# Antibody Fv mutations against a Bradyrhizobium DUF6894 protein

The target was a DUF6894 domain-containing protein from Bradyrhizobium.

Target sequence: MSRYFFHVVGGDREYRDDNGLRFDSSQDAAAHAAKIAAELAQDGDQYRGFAVVVTDEDDRELKRVFVKLTEASS

Starting Fv, with heavy (HC) and light (LC) chains each numbered sequentially: VH: QVQLQQPGAELVKPGASVKLSCKASGYTFTLTIDHWVKQRPGHGLEWIGEIWPSFDDINYNEKIQKKATLTADKSSSTAFMQLSSLTSEDSAVYYCARRRYFSHDFVWGAGTTVTVSS VL: DILLTQSPAILSVSPGERVSFSCRASQSVSSYLHWYQQRTNGSPRLLIKYATKLVSGIPSRFSGSGSGTDFTLSINSVESEDIANYYCQQTDDYPYTFGSGTKLEIK

All structures and changes in binding described here were predicted, not measured.

## Heavy-chain loops and the adjoining light-chain surface

With HC p.Ser54Gly/p.Tyr101His, the predicted hold on the target tightened. In CDR-H2, Gly54 gave up the serine's hydrogen bond to target Glu39. In CDR-H3, His101 traded packing against the target's helical Ile36 for a hydrogen bond to its strand backbone at Phe6. HC Leu31 gained contact with Ile36 and a backbone hydrogen bond to Glu39, suggesting that smaller neighbors let it settle against the helix. This mutant became the baseline.

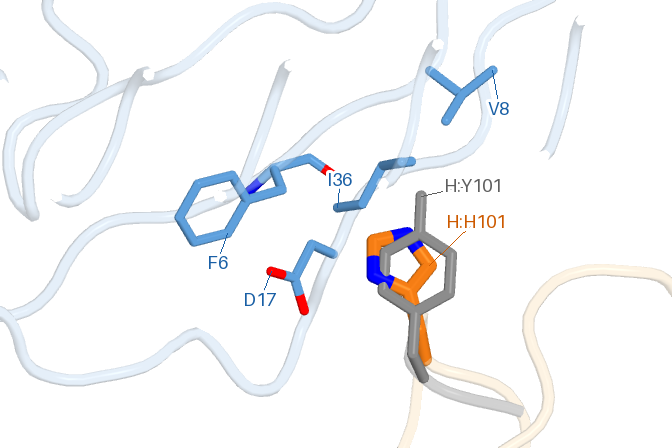
HC p.Tyr101His near target Phe6, Val8, Asp17 and Ile36, with the old side chain gray, the new one orange and target residues blue. Only one of the repeated predictions is pictured each time, with dashes for its possible hydrogen bonds; the description keeps to bonds found in a majority of the models.

The CDR-H3 mutant HC p.Arg99Lys/p.Phe102Leu was predicted to bind far worse than the baseline. Position 99 remained peripheral. Phe102 had rested against target Val8 and Tyr15 and formed a backbone hydrogen bond with Asp18, whereas leucine only grazed this surface, perhaps for lack of a broad ring. HC Leu31 also lost helix contacts, and new light-chain hydrogen bonds evidently did not compensate.

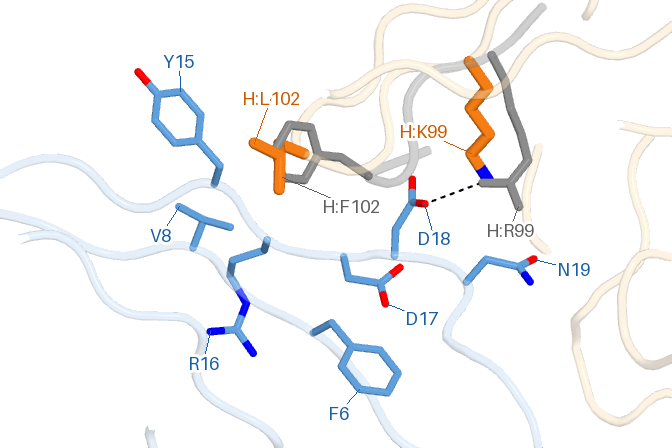
HC p.Arg99Lys/p.Phe102Leu near target Val8, Tyr15, Asp18 and Asn19.

Modelling HC p.Gly54Val/LC p.Tyr32Leu suggested much poorer binding. Gly54 had lain at the edge of target Glu39, and Tyr32 in CDR-L1 had covered target Arg3 and Asn19. The mutant could not be placed reliably, so crowding by valine and loss of the aromatic ring remained only possible explanations.

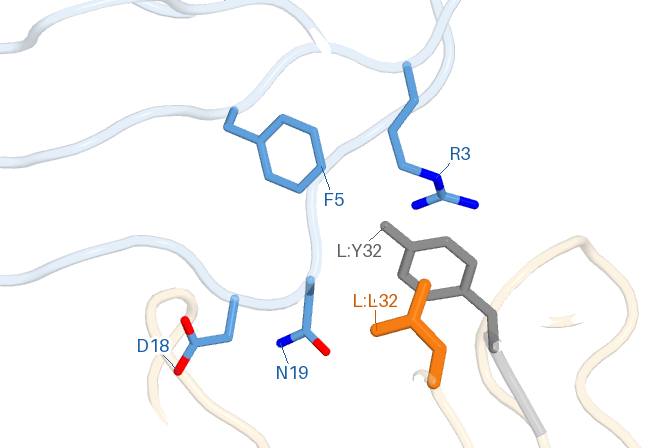
LC p.Tyr32Leu near target Arg3, Phe5, Asp18 and Asn19.

With HC p.Gly54Ser/LC p.Asp93Tyr, the computed hold loosened. Ser54 recovered its hydrogen bond to target Glu39, and Tyr93 in CDR-L3 added one to target Arg22, which the aspartate had already contacted. These added bonds did not explain the decline.

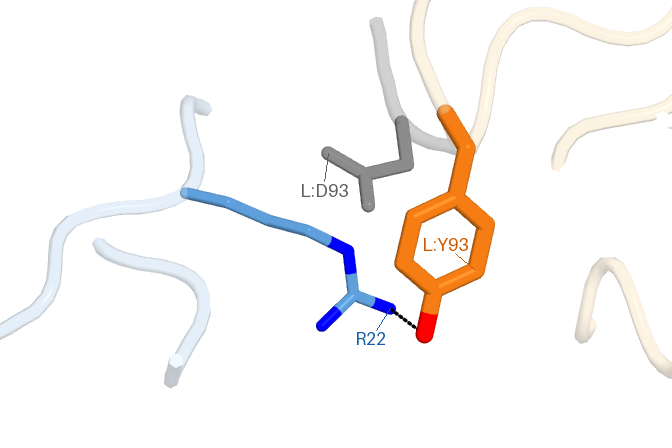
LC p.Asp93Tyr beside target Arg22.

HC p.Leu31His/p.Phe102His was a worse predicted binder than the baseline. In CDR-H1, His31 reached target Asp43 and Tyr47 but lost the leucine's contact with Ile36. His102 retained target Tyr15 and the backbone bond to Asp18 but lost Val8. Both polar rings thus gave up a hydrophobic partner, a plausible cost.

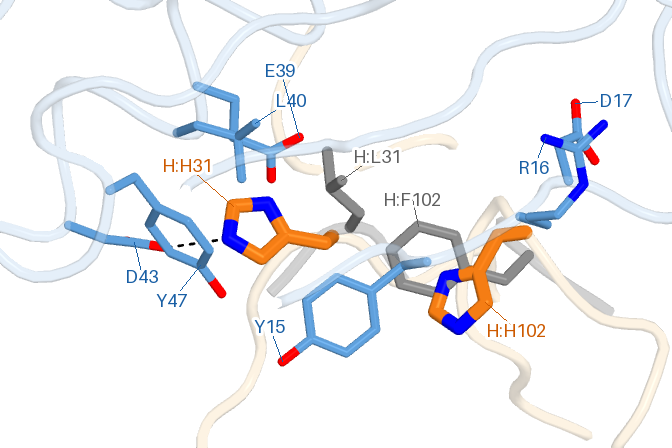
HC p.Leu31His/p.Phe102His near target Tyr15, Asp17, Glu39, Leu40 and Asp43.

## CDR-L2 and the loop contacts around CDR-H3

Modelling LC p.Val55Glu suggested better binding. Neither residue at this CDR-L2 position made lasting contact with the target. HC Phe102, however, gained contact with target Asp17 and a backbone hydrogen bond with Asn19, so the benefit was probably indirect. The mutation was carried into the baseline.

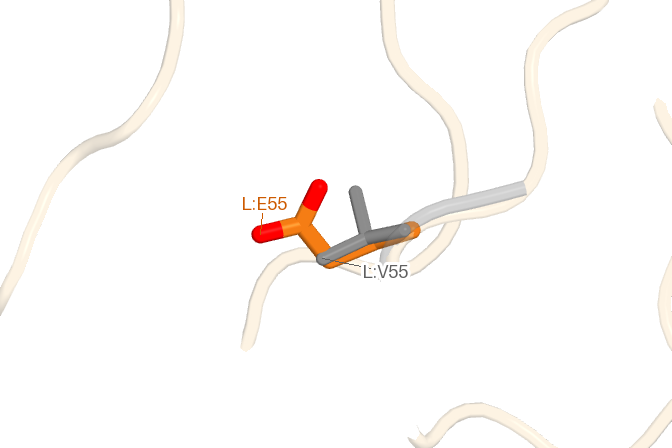
LC p.Val55Glu, with no target residue close enough to be drawn.

With HC p.Asp57His/p.Phe102Glu, the predicted hold loosened greatly. His57 in CDR-H2 lost the salt bridge to target Lys35. Of the phenylalanine's contacts, Glu102 kept only target Tyr15, forfeiting both backbone bonds to the loop. HC Thr30 and Leu31 also lost helix contacts. A carboxylate might suit the acidic target loop poorly, but its effect could not be separated from the lost salt bridge.

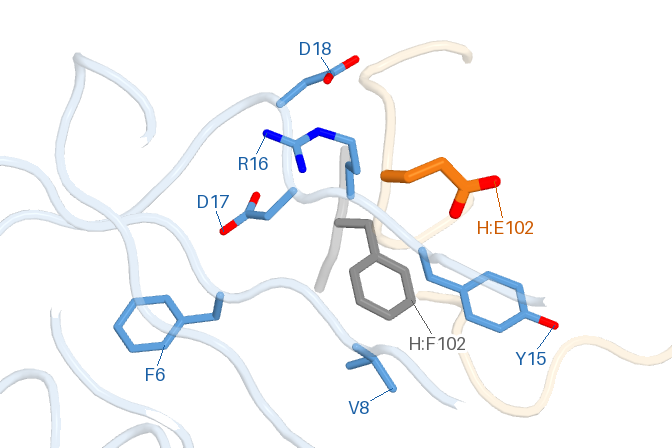
HC p.Phe102Glu near target Val8, Tyr15, Asp17 and Asp18.

HC p.Phe102Asp/LC p.Tyr32Arg was predicted to bind about as well as the baseline. Asp102 likewise kept only target Tyr15. Arg32 still lay against target Arg3 and Asn19, but lost a hydrogen bond and brought like charges together. New bonds, including a salt bridge from LC Lys53 to target Asp18, may have offset these costs. Phe102 was therefore not indispensable in every context.

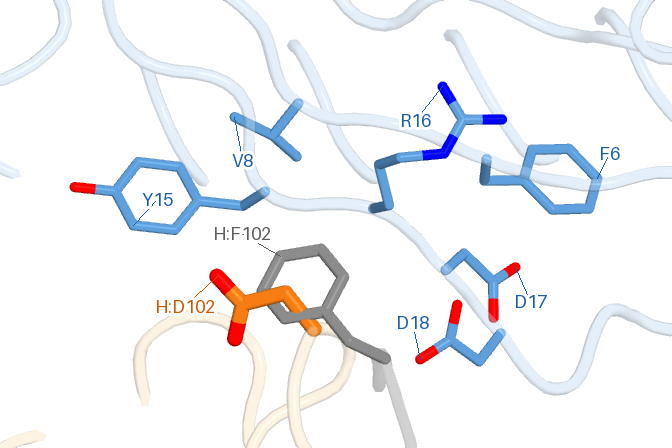
HC p.Phe102Asp near target Val8, Tyr15, Asp17 and Asp18.

## The rim of the interface

Modelling HC p.Asp56Gly/LC p.Asp93Tyr suggested improved binding. Position 56 in CDR-H2 stayed clear of the target. Tyr93 lay against target Arg22, which the aspartate only brushed in this baseline; aromatic rings often pair well with arginine. HC His101 gained contacts with target Phe6 and Asp17. Because Tyr93 had also appeared in a weaker mutant, its own contribution was uncertain. Both mutations entered the baseline.

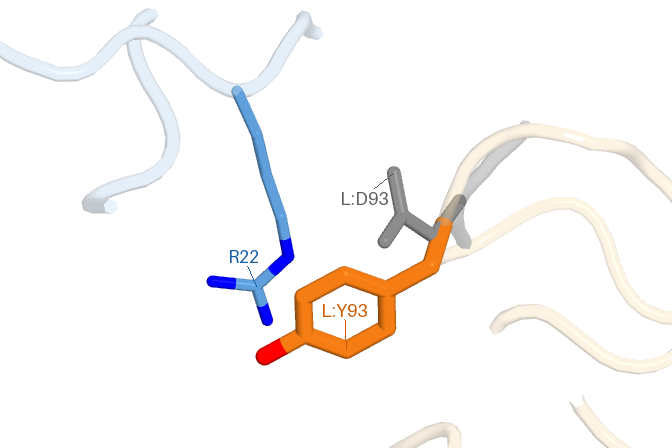
LC p.Asp93Tyr beside target Arg22.

With HC p.His104Trp, the predicted hold was essentially unchanged. The CDR-H3 histidine had made no consistent contact, and tryptophan only skimmed target Asn19. HC His101 exchanged packing against target Phe6 for Ile36, while LC Tyr32 and Tyr50 lost hydrogen bonds to Asn19. The mutation was not retained.

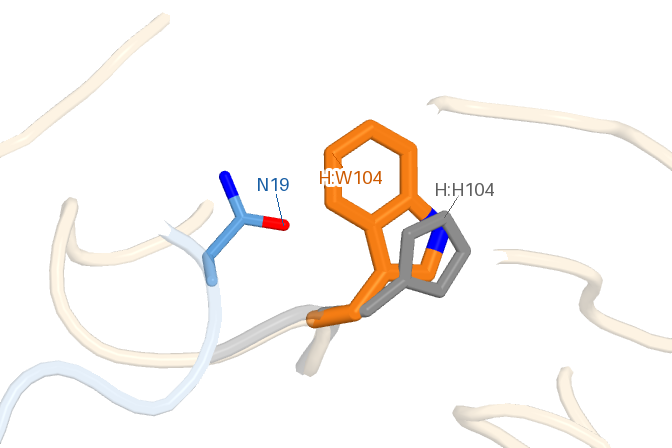
HC p.His104Trp near target Asn19.

LC p.Ser31Asn was about as good a predicted binder as the baseline and was also left out. Neither small polar residue in CDR-L1 engaged the target. HC His101 lost contacts with target Phe6 and Asp17 at no apparent cost, suggesting that these were not decisive alone.

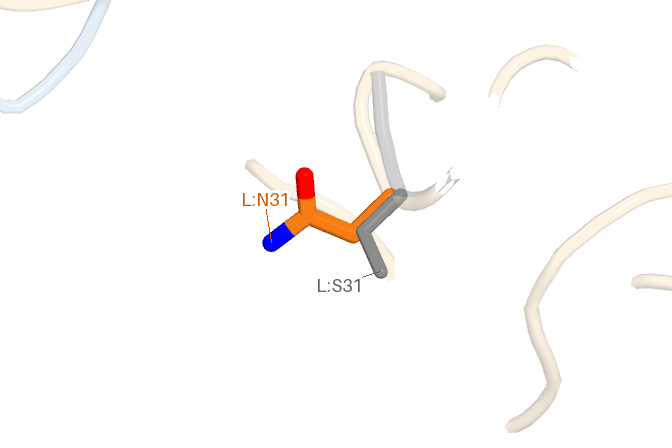
LC p.Ser31Asn, with no target residue near enough to be shown.

Modelling the CDR-L3 mutant LC p.Thr91Trp/p.Tyr94Ile suggested poorer binding. Trp91 gained a backbone hydrogen bond to target Arg3, while Ile94 lost the tyrosine's marginal contact with target Leu21. LC Tyr32 lost its bond to the target Asn19 backbone, possibly disturbed by the bulky indole.

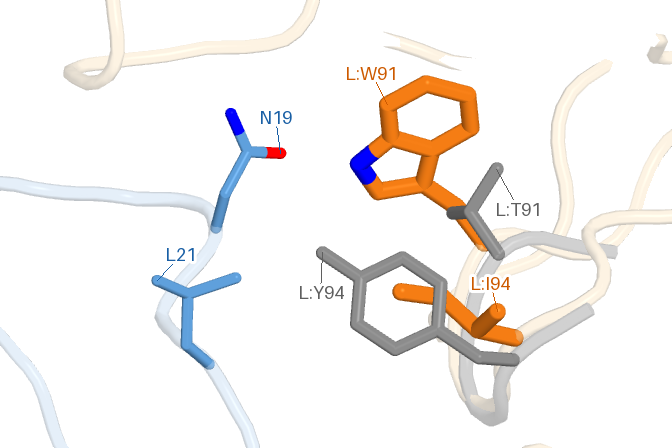
LC p.Thr91Trp/p.Tyr94Ile near target Asn19 and Leu21.

## The target helix and CDR-H3

With HC p.Leu31Ser/p.Phe55Tyr, the computed hold loosened sharply. Ser31 formed a hydrogen bond to target Glu39 but lacked the leucine's packing against Ile36 and Leu40. In CDR-H2, Tyr55 kept target Lys35 but lost His32 and Ile36, and HC Thr30 also lost helix contacts. Hydroxyl groups appeared to be poor substitutes for nonpolar coverage here.

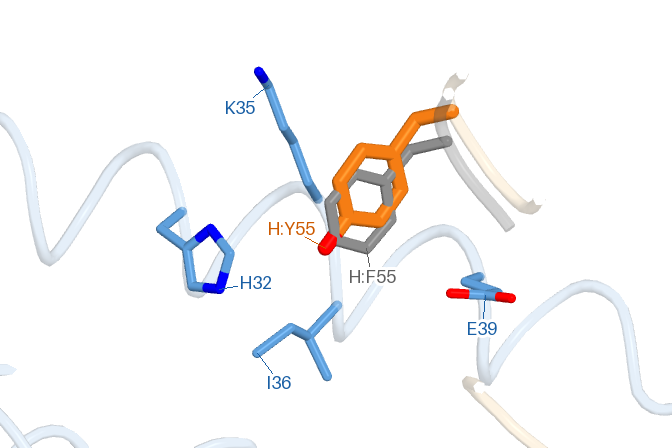
HC p.Phe55Tyr near target His32, Lys35, Ile36 and Glu39.

HC p.Gly54Arg/p.Ser103Leu was a far worse predicted binder than the baseline. Unlike glycine, Arg54 formed salt bridges with target Glu39 and Asp43 and a hydrogen bond with Gln42. HC Thr30 and Leu31, however, lost interactions with Glu39, suggesting that arginine displaced them. Leu103 in CDR-H3 lost the serine's faint contact with target Asn19 and may also have contributed.

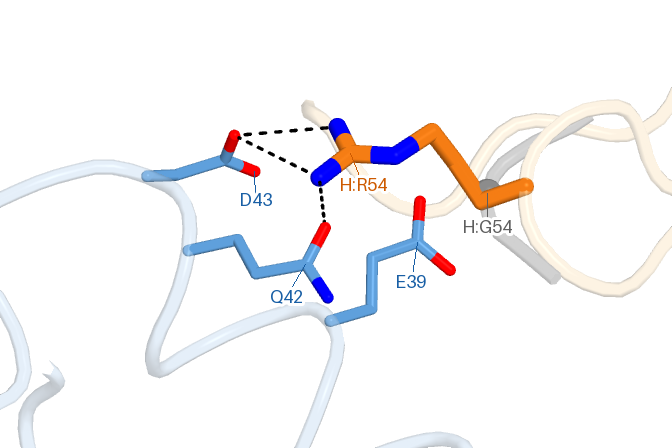
HC p.Gly54Arg near target Glu39, Gln42 and Asp43.

Modelling HC p.Arg99His/p.His104Phe suggested weaker binding. His99, like the arginine, only grazed target Asn19, and Phe104 made a similarly faint new contact. HC His101 lost packing against target Phe6 and HC Phe102 lost its backbone bond with Asn19, consistent with a shift in CDR-H3.

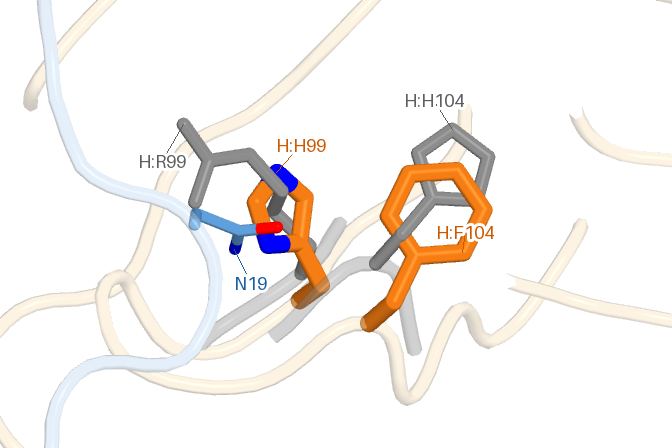
HC p.Arg99His/p.His104Phe near target Asn19.

## The complete interface

The best design carried HC p.Ser54Gly/p.Asp56Gly/p.Tyr101His and LC p.Val55Glu/p.Asp93Tyr. It was predicted to bind far better than the starting Fv, with a confidently modelled interface.

Final sequence: VH: QVQLQQPGAELVKPGASVKLSCKASGYTFTLTIDHWVKQRPGHGLEWIGEIWPGFGDINYNEKIQKKATLTADKSSSTAFMQLSSLTSEDSAVYYCARRRHFSHDFVWGAGTTVTVSS VL: DILLTQSPAILSVSPGERVSFSCRASQSVSSYLHWYQQRTNGSPRLLIKYATKLESGIPSRFSGSGSGTDFTLSINSVESEDIANYYCQQTDYYPYTFGSGTKLEIK

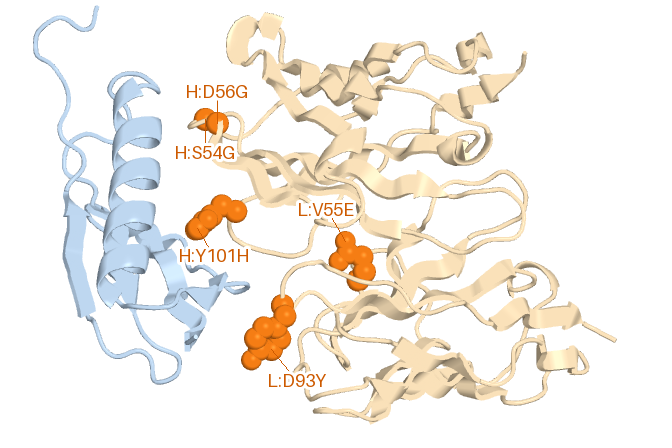
The final complex, with the target pale blue, the binder pale orange and side chains that differ from the start shown as orange spheres.

Along the target helix, the predictions favored nonpolar coverage: HC Leu31 against Ile36 and Leu40, and HC Phe55 against His32, Lys35 and Ile36. HC Trp52 covered target Leu21 and His32, HC Asp57 paired with Lys35, and HC Thr30 bonded to Asp43. Glycine was favored at HC 54, since every mutant that enlarged it fared worse, although each also carried another mutation.

At the target's strands and loop, the predictions favored HC His101 beside Phe6 and, with one exception, HC Phe102 against Val8 and Tyr15, its backbone bonded to Asp18 and Asn19. LC Tyr32 and Tyr50 held target Asn19, the acidic LC Asp92 paired with Arg3 and Arg22, and LC Tyr93 lay against Arg22. Away from direct contact, LC Glu55 was favored.

Overall, the predictions argued against polar replacements at HC 31 and 55, added bulk at HC 54 or LC 91, and new hydrogen bonds or salt bridges gained at the expense of existing packing.